The target is the Coat F domain-containing protein from Bacillaceae.

Target sequence: MHILPAADLGIMAQHLSAHKGIIRKLNIYQRMVQSSELKKIISQQANAMQGHVHIMLAFIDPAFHDPIEVPPLYVFEEKGYENWQSGNAGENDQWIALETHSTAKQMAGNNFSSALMMQDLAVRNAHVEMALQQTELLRRYEAFLEETGWMYVPQSDIRSQQDTYRHFYQAFYS

Starting minibinder sequence: GLRELVEELAESAERGGPNVPELAERIARAAKASEGPGMQYIAARFWIDKEAKERGLEDKAPDLHRQVRDAYRRA

The predicted pose of the binder on its target:
């Protein structure tokens, strides 16, 4: 029988409750969006989170004895999206893209913060990996938002960047 | 491979076929024989959910999960 530290069990219970609500939300969003590309990313996130549920349930099952490792993100990606093309945006696509982008950011941060509070190293390592999977989903949402013009990313200038480099290089190597 | 075995499991369950227990055993043995048994088991559990949703078998998913879990524990 495998017994978890109390913090690890309690944090995963909170994560499992959150996953139930978020997966339902993402499934609703999939039906509301018109862009095939956005629908694909939302589907990938919902699938990954469902896989994360199975990982947490395996850790909590006291009779499960094999090492648990998070499968690569491509395991959760939907088959049948090979012919994706950009679709026309629907009236809900912008706000849903912004909301799901925020959801991925929050889930990545929450998973990483939770990993730091966990004592079982396998549980901790799995939550770091699940955070990284949400971070990759965040990147996919950002690429979509930039492509559509729905995210503005201001740039610095080269002189400021050069000055910063010189200042800190001198601070460390002079 | 393991993904195809899960597809077969779902097809058998959809038709009320007698092969579900046998396919659950084959899935469990394939996962156990892999370099990452726990990882493959998690992947199989996810694929069961995906197939059940696509085929409208959500009512049968708990039984499919139970049979695969029990077969995996026996292996």

All structures and binding outcomes here are computed predictions, and none has been tested by experiment.

## Trial 1

The likely effect of p.Phe46Val is weaker binding than the starting design, which remains the baseline. In binder helix 3, Phe46 rests against target Asn47, Val75 and Phe76, whereas valine reaches only Phe76. New polar contacts elsewhere apparently do not make up for the lost ring.

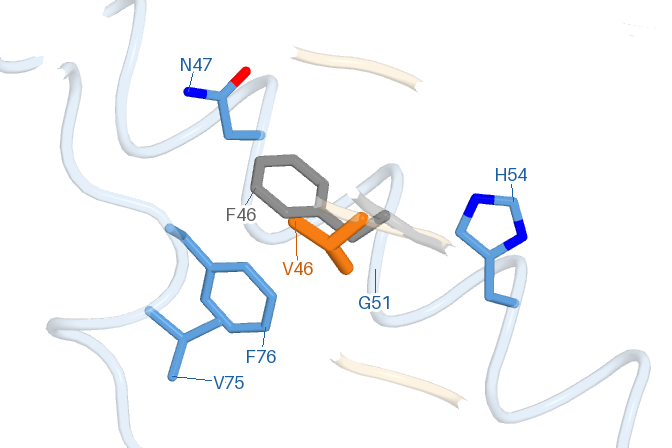
The p.Phe46Val site near target Asn47, Val75 and Phe76, with the old side chain gray, the new one orange and target residues blue. Each close-up shows one of several predicted models, with close polar atoms joined by dashes; only those that persist from model to model count as bonds in the text.

## Trial 2

In brief, p.Gly38Lys + p.Lys53Thr is predicted to be far worse. Binder Gly38 grazes target Phe64, Asp66 and Pro67, and binder Lys53 grazes target Asn27. The variant cannot be placed reliably. Lysine may crowd the target loop, but neither helix 3 change is tested alone.

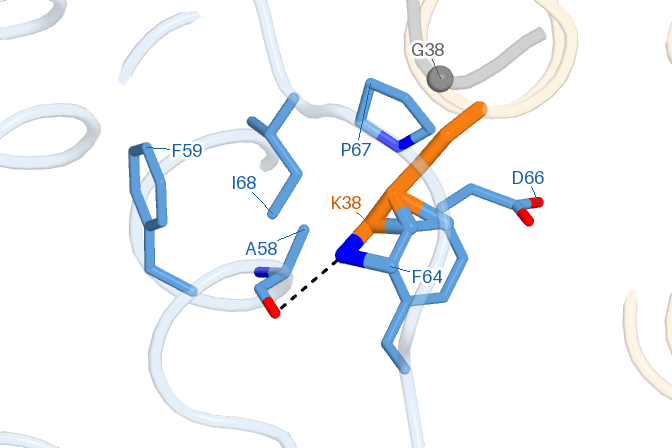
The p.Gly38Lys site with target Phe64, Asp66 and Pro67.

## Trial 3

For p.Phe46Trp + p.Tyr72His, the predicted outcome is a large loss of affinity. Tyr72, in binder helix 4, lies against target Phe64 and hydrogen-bonds to target Asp66. Histidine may fall short there, or tryptophan may be too bulky, but no dependable model distinguishes these explanations.

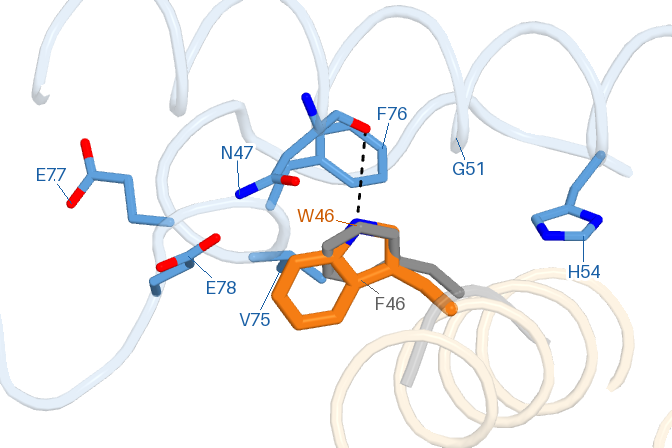
The p.Phe46Trp site with target Asn47, Val75 and Phe76.

## Trial 4

The expected effect of p.Phe46Asp is much weaker binding. The binding mode becomes uncertain, plausibly because a carboxylate is costly to bury against nonpolar target Val75 and Phe76.

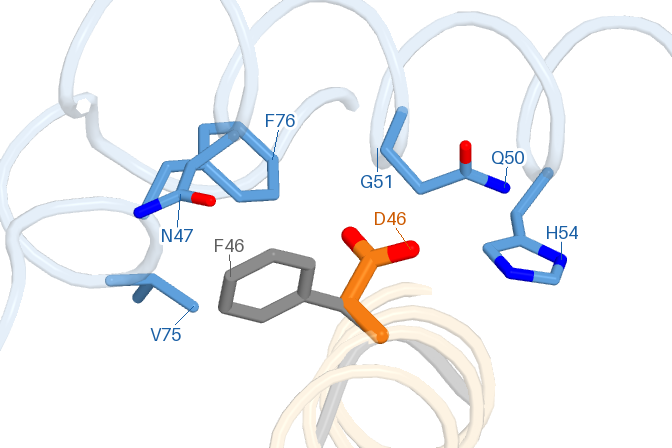
The p.Phe46Asp variant overlaid on the baseline pose, near target Val75 and Phe76.

## Trial 5

In a word, the prediction for p.Tyr41Met + p.Glu54Asn is worse. In binder helix 3, methionine loses the contact of Tyr41 with target Phe64, while asparagine removes a negative charge near target Glu78. The binder shifts, and its Lys32 loses a salt bridge to target Asp66. These losses seem to outweigh any relief of repulsion.

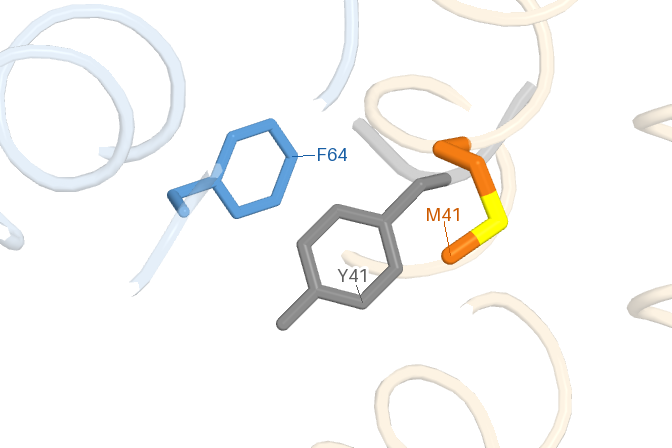
The p.Tyr41Met site with target Phe64.

## Trial 6

For p.Phe46Tyr + p.Trp47Tyr, the computed outcome is a large drop in affinity. Binder Phe46 and Trp47 both touch target Val75 in the baseline. Hydroxyl groups may suit this nonpolar patch poorly, although the variant gives no reliable structure.

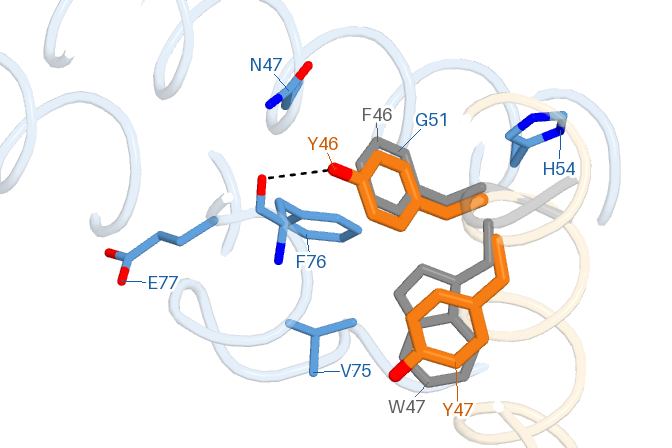
The p.Phe46Tyr + p.Trp47Tyr sites with target Val75 and Phe76.

## Trial 7

The change p.Ile42Ala is expected to weaken binding. Ile42, in binder helix 3, sits against target His54, Ile55 and Pro71. Alanine keeps target Pro71 and meets Ile68 as the binder shifts, but loses the two helical residues. A methyl group is probably too small to span the target's helix and loop.

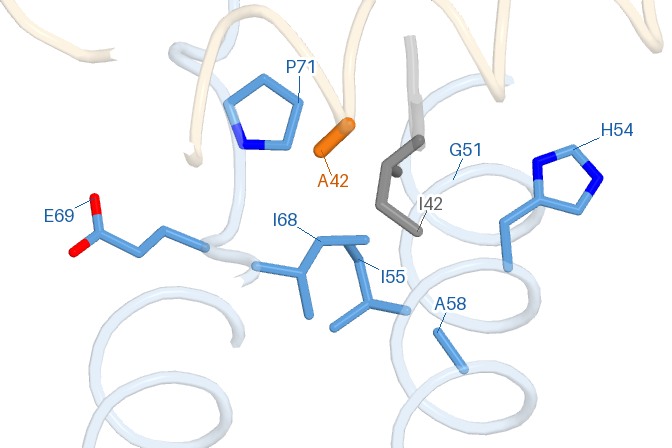
The p.Ile42Ala site with target His54, Ile55, Ile68 and Pro71.

## Trial 8

In short, p.Tyr41Arg + p.Phe46His is modelled as far worse. No trustworthy complex emerges. Both changes put more polar groups where the binder meets target Phe64 and Phe76, and either could be responsible.

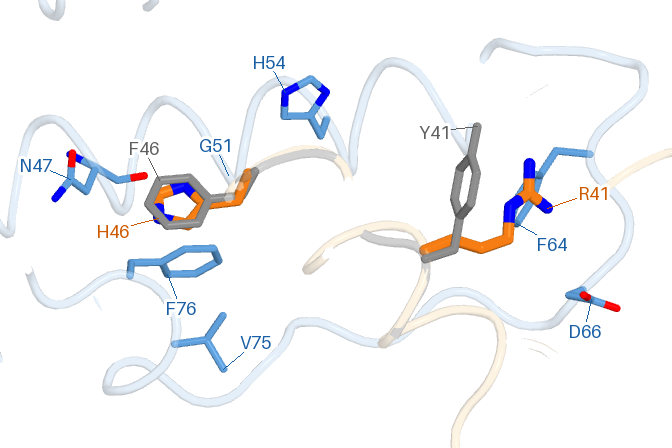
The p.Tyr41Arg + p.Phe46His variant overlaid on the baseline pose, near target Phe64, Val75 and Phe76.

## Trial 9

For p.Ile42Met + p.Phe46Ile, the predicted outcome is a loss of affinity. Methionine keeps the partners of binder Ile42 and adds target Ala58 and Ile68, while binder Ile46 trades target Asn47 for Gly51. Binder Arg45 leaves target His54, and binder Tyr72 loses its hydrogen bond. Touching more residues need not mean fitting better.

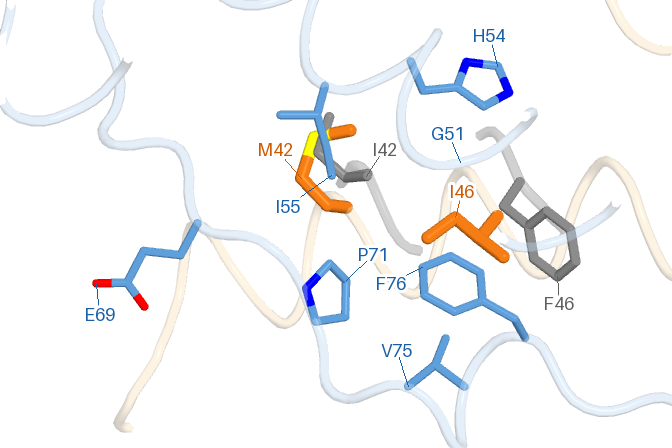
The p.Ile42Met + p.Phe46Ile sites with target His54, Ile55, Val75 and Phe76.

## Trial 10

The modelled effect of p.Gly38Val + p.Lys53His is much weaker binding. As in trial 2, replacing this pair leaves the binder's placement unresolved. Branched valine may not fit where glycine approaches the target loop, though histidine could also contribute.

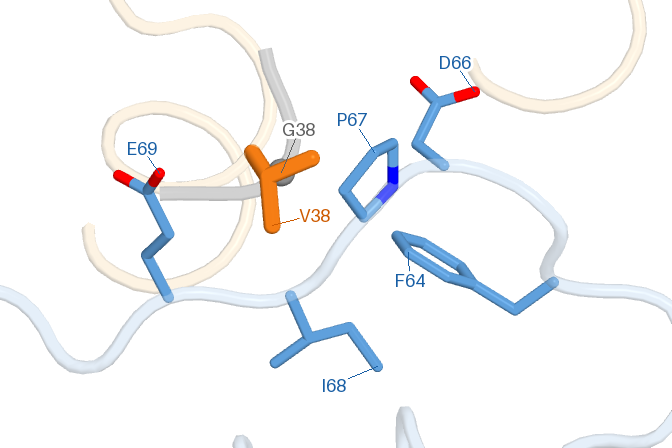
The p.Gly38Val site with target Phe64, Asp66 and Pro67.

## Trial 11

The one-word prediction for p.Phe46Ser + p.Asp49Ser is worse. Binder Ser46 retains only target Phe76. One helical turn along, binder Asp49 hydrogen-bonds to target Gln50 and His54, but serine keeps only the latter bond. Both replacements appear too short, despite new hydrogen bonds elsewhere.

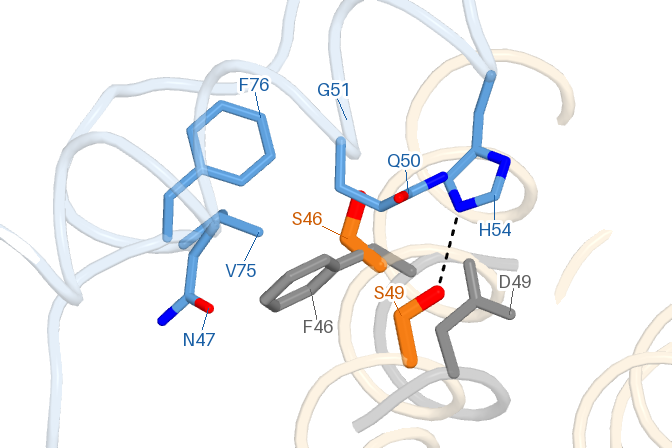
The p.Phe46Ser + p.Asp49Ser sites with target Gln50, His54 and Phe76.

## Trial 12

For p.Ile42Leu, the computed outcome is lower affinity. Whether leucine still meets target His54, Ile55 and Pro71 is unclear, because the modelled complex is unreliable. Leucine matches isoleucine in size, so branching probably matters here.

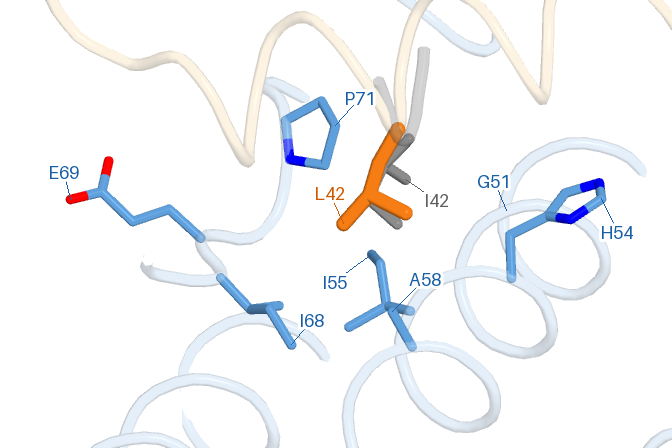
The p.Ile42Leu site with target His54, Ile55 and Pro71.

## Trial 13

The pair p.Met39Ile + p.Trp47Gln is expected to weaken binding greatly. In binder helix 3, Met39 lies on target Pro71 and Trp47 on target Val75. Shorter isoleucine and polar glutamine may cover these nonpolar surfaces poorly, but their contacts cannot be assigned. The starting design is still the baseline.

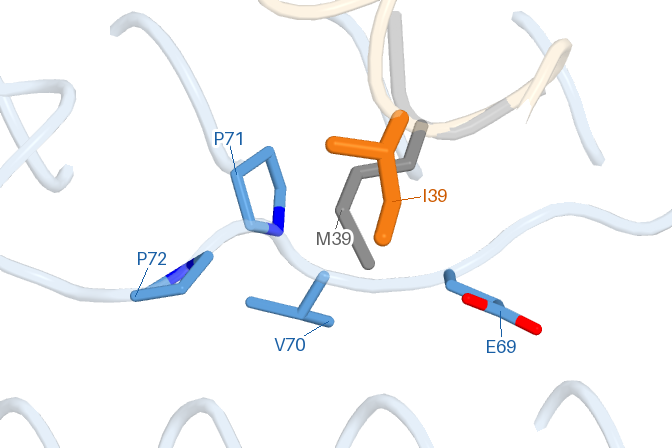
The p.Met39Ile site with target Val70, Pro71 and Pro72.

## Trial 14

In brief, p.Gly36Arg is predicted to be far better. Gly36, in a binder loop, has no lasting target contact, whereas arginine forms a salt bridge with target Glu69. Binder Met39 also gains target Val70 and Pro72, and binder Ile42 gains target Ile68, although binder Tyr72 loses its hydrogen bond. The long, positive side chain plausibly anchors this acidic target loop. The change enters the baseline.

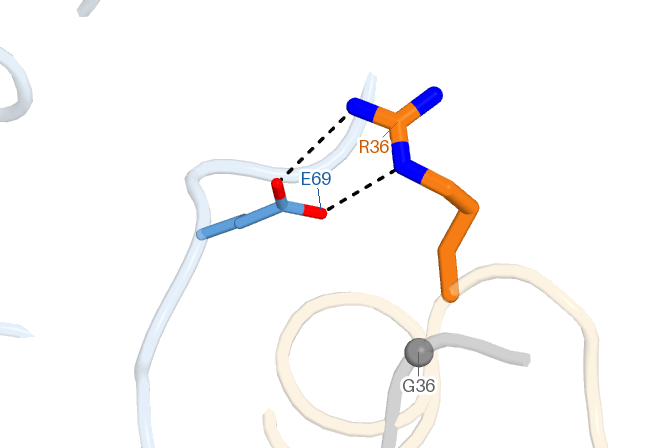
The p.Gly36Arg site with target Glu69.

## Trial 15

For p.Arg45Met + p.Lys53Leu, the predicted outcome is a gain of affinity over the new baseline. In binder helix 3, Met45 lies against target His54 as arginine does, and neither side chain at position 53 holds a steady contact. Binder Lys50 gains a hydrogen bond to target Asn47 and binder His65 meets target His54, while contacts with target Val70 and Ile68 lapse. An uncharged neighbor may suit the target histidine, but the two changes are not separated. Both are carried forward.

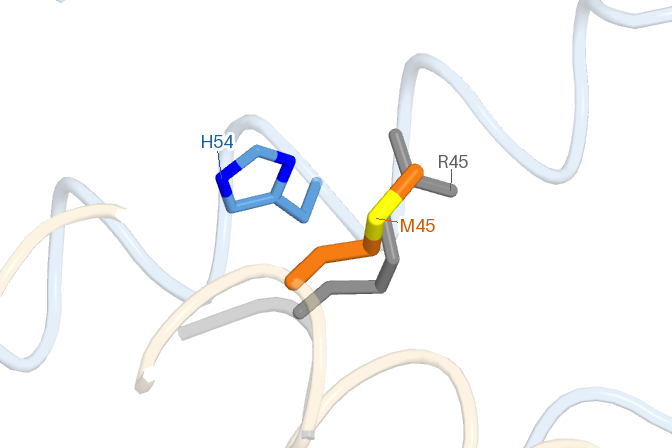
The p.Arg45Met site with target His54.

## Trial 16

The expected effect of p.Tyr41Met + p.Asp49His is much weaker binding. The binder gives up the ring that meets target Phe64 and the carboxylate that bonds to target Gln50 and His54. Either loss could matter, and no credible arrangement is found. The baseline stands.

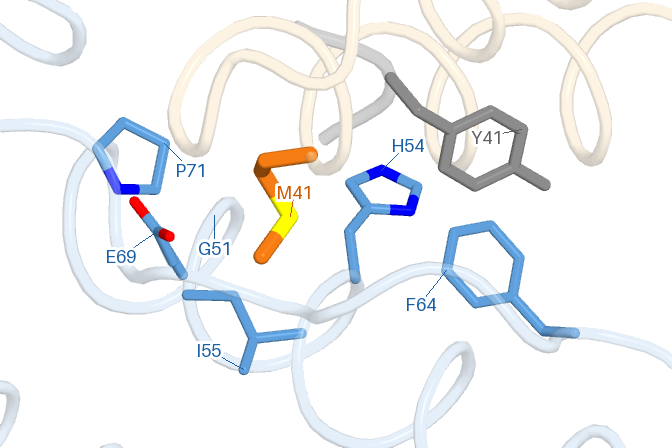
The p.Tyr41Met site near target Phe64, with the variant overlaid on the baseline pose.

## Trial 17

In a word, the prediction for p.Lys50Met + p.Arg73Val is better. In binder helix 3, Lys50 hydrogen-bonds to target Asn47 and forms a salt bridge with target Glu78, while methionine simply rests against both. In helix 4, valine preserves the contact of arginine with target Ala63. Binder Glu54 also no longer sits near target Glu78. Reduced repulsion and a lower cost of shedding water may offset the lost polar bonds. Both changes join the baseline.

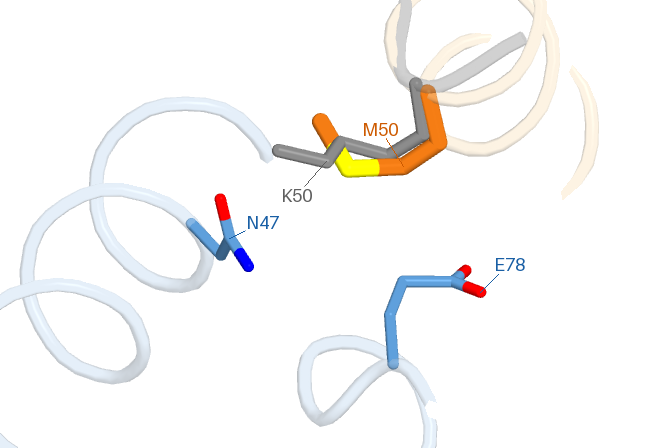
The p.Lys50Met site with target Asn47 and Glu78.

## Trial 18

For p.Ile42Leu + p.Met45Ala, the computed outcome is a loss of affinity. Both positions keep their target partners, while binder Met50 loses target Asn47 and binder Phe46 regains target Val75. These contacts do not clearly explain the result, although it agrees with trial 12. Neither change is kept.

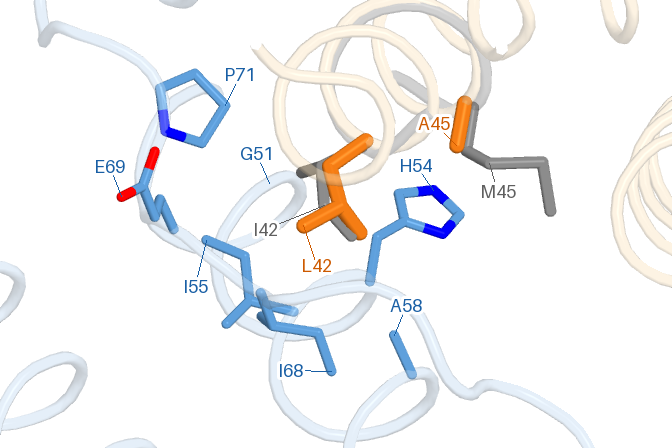
The p.Ile42Leu + p.Met45Ala sites with target His54, Ile55 and Pro71.

## Final design and target preferences

The best design is that of trial 17, carrying p.Gly36Arg + p.Arg45Met + p.Lys50Met + p.Lys53Leu + p.Arg73Val. It is predicted to bind far better than the starting design, through a confidently modelled interface.

Final sequence: GLRELVEELAESAERGGPNVPELAERIARAAKASERPGMQYIAAMFWIDMEALERGLEDKAPDLHRQVRDAYVRA

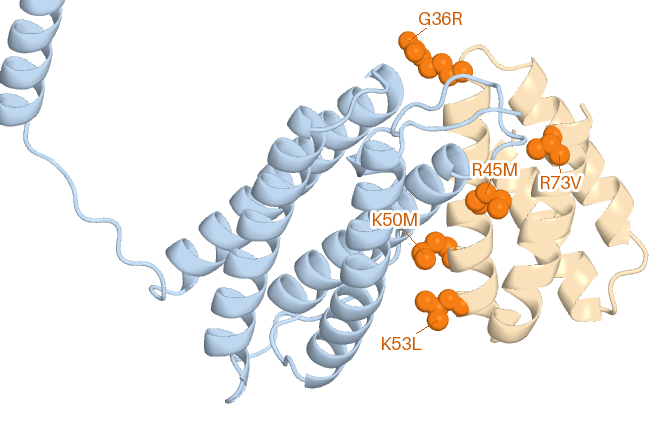
The final complex, with the target pale blue, the binder pale orange and side chains that differ from the start as orange spheres.

The predictions favor a largely nonpolar face on binder helix 3. Its Met39 covers target Pro71 and Pro72, its Tyr41 meets target Phe64, and its Ile42 fits against target His54, Ile55 and Pro71. Its aromatic Phe46 and Trp47 lie on target Phe76 and Val75, respectively, and its Asp49 hydrogen-bonds to target Gln50 and His54. From helix 4, binder Tyr72 adds a ring against target Phe64 and a hydrogen bond to target Asp66. Nonpolar residues are also favored at binder positions 45, 50, 53 and 73, although that evidence comes only from paired changes.

Around this face, the models favor positive side chains opposite the target's acidic loop residues. The clearest case is binder Arg36 with target Glu69, and binder Arg3, Lys32 and Arg69 likewise pair with target Glu78, Asp66 and Asp61. The predictions argue against replacing binder Phe46, especially with an acid, and against shrinking or reshaping binder Ile42. With less certainty, they also disfavor adding bulk at binder Gly38 or replacing binder Tyr41, Trp47 or Asp49.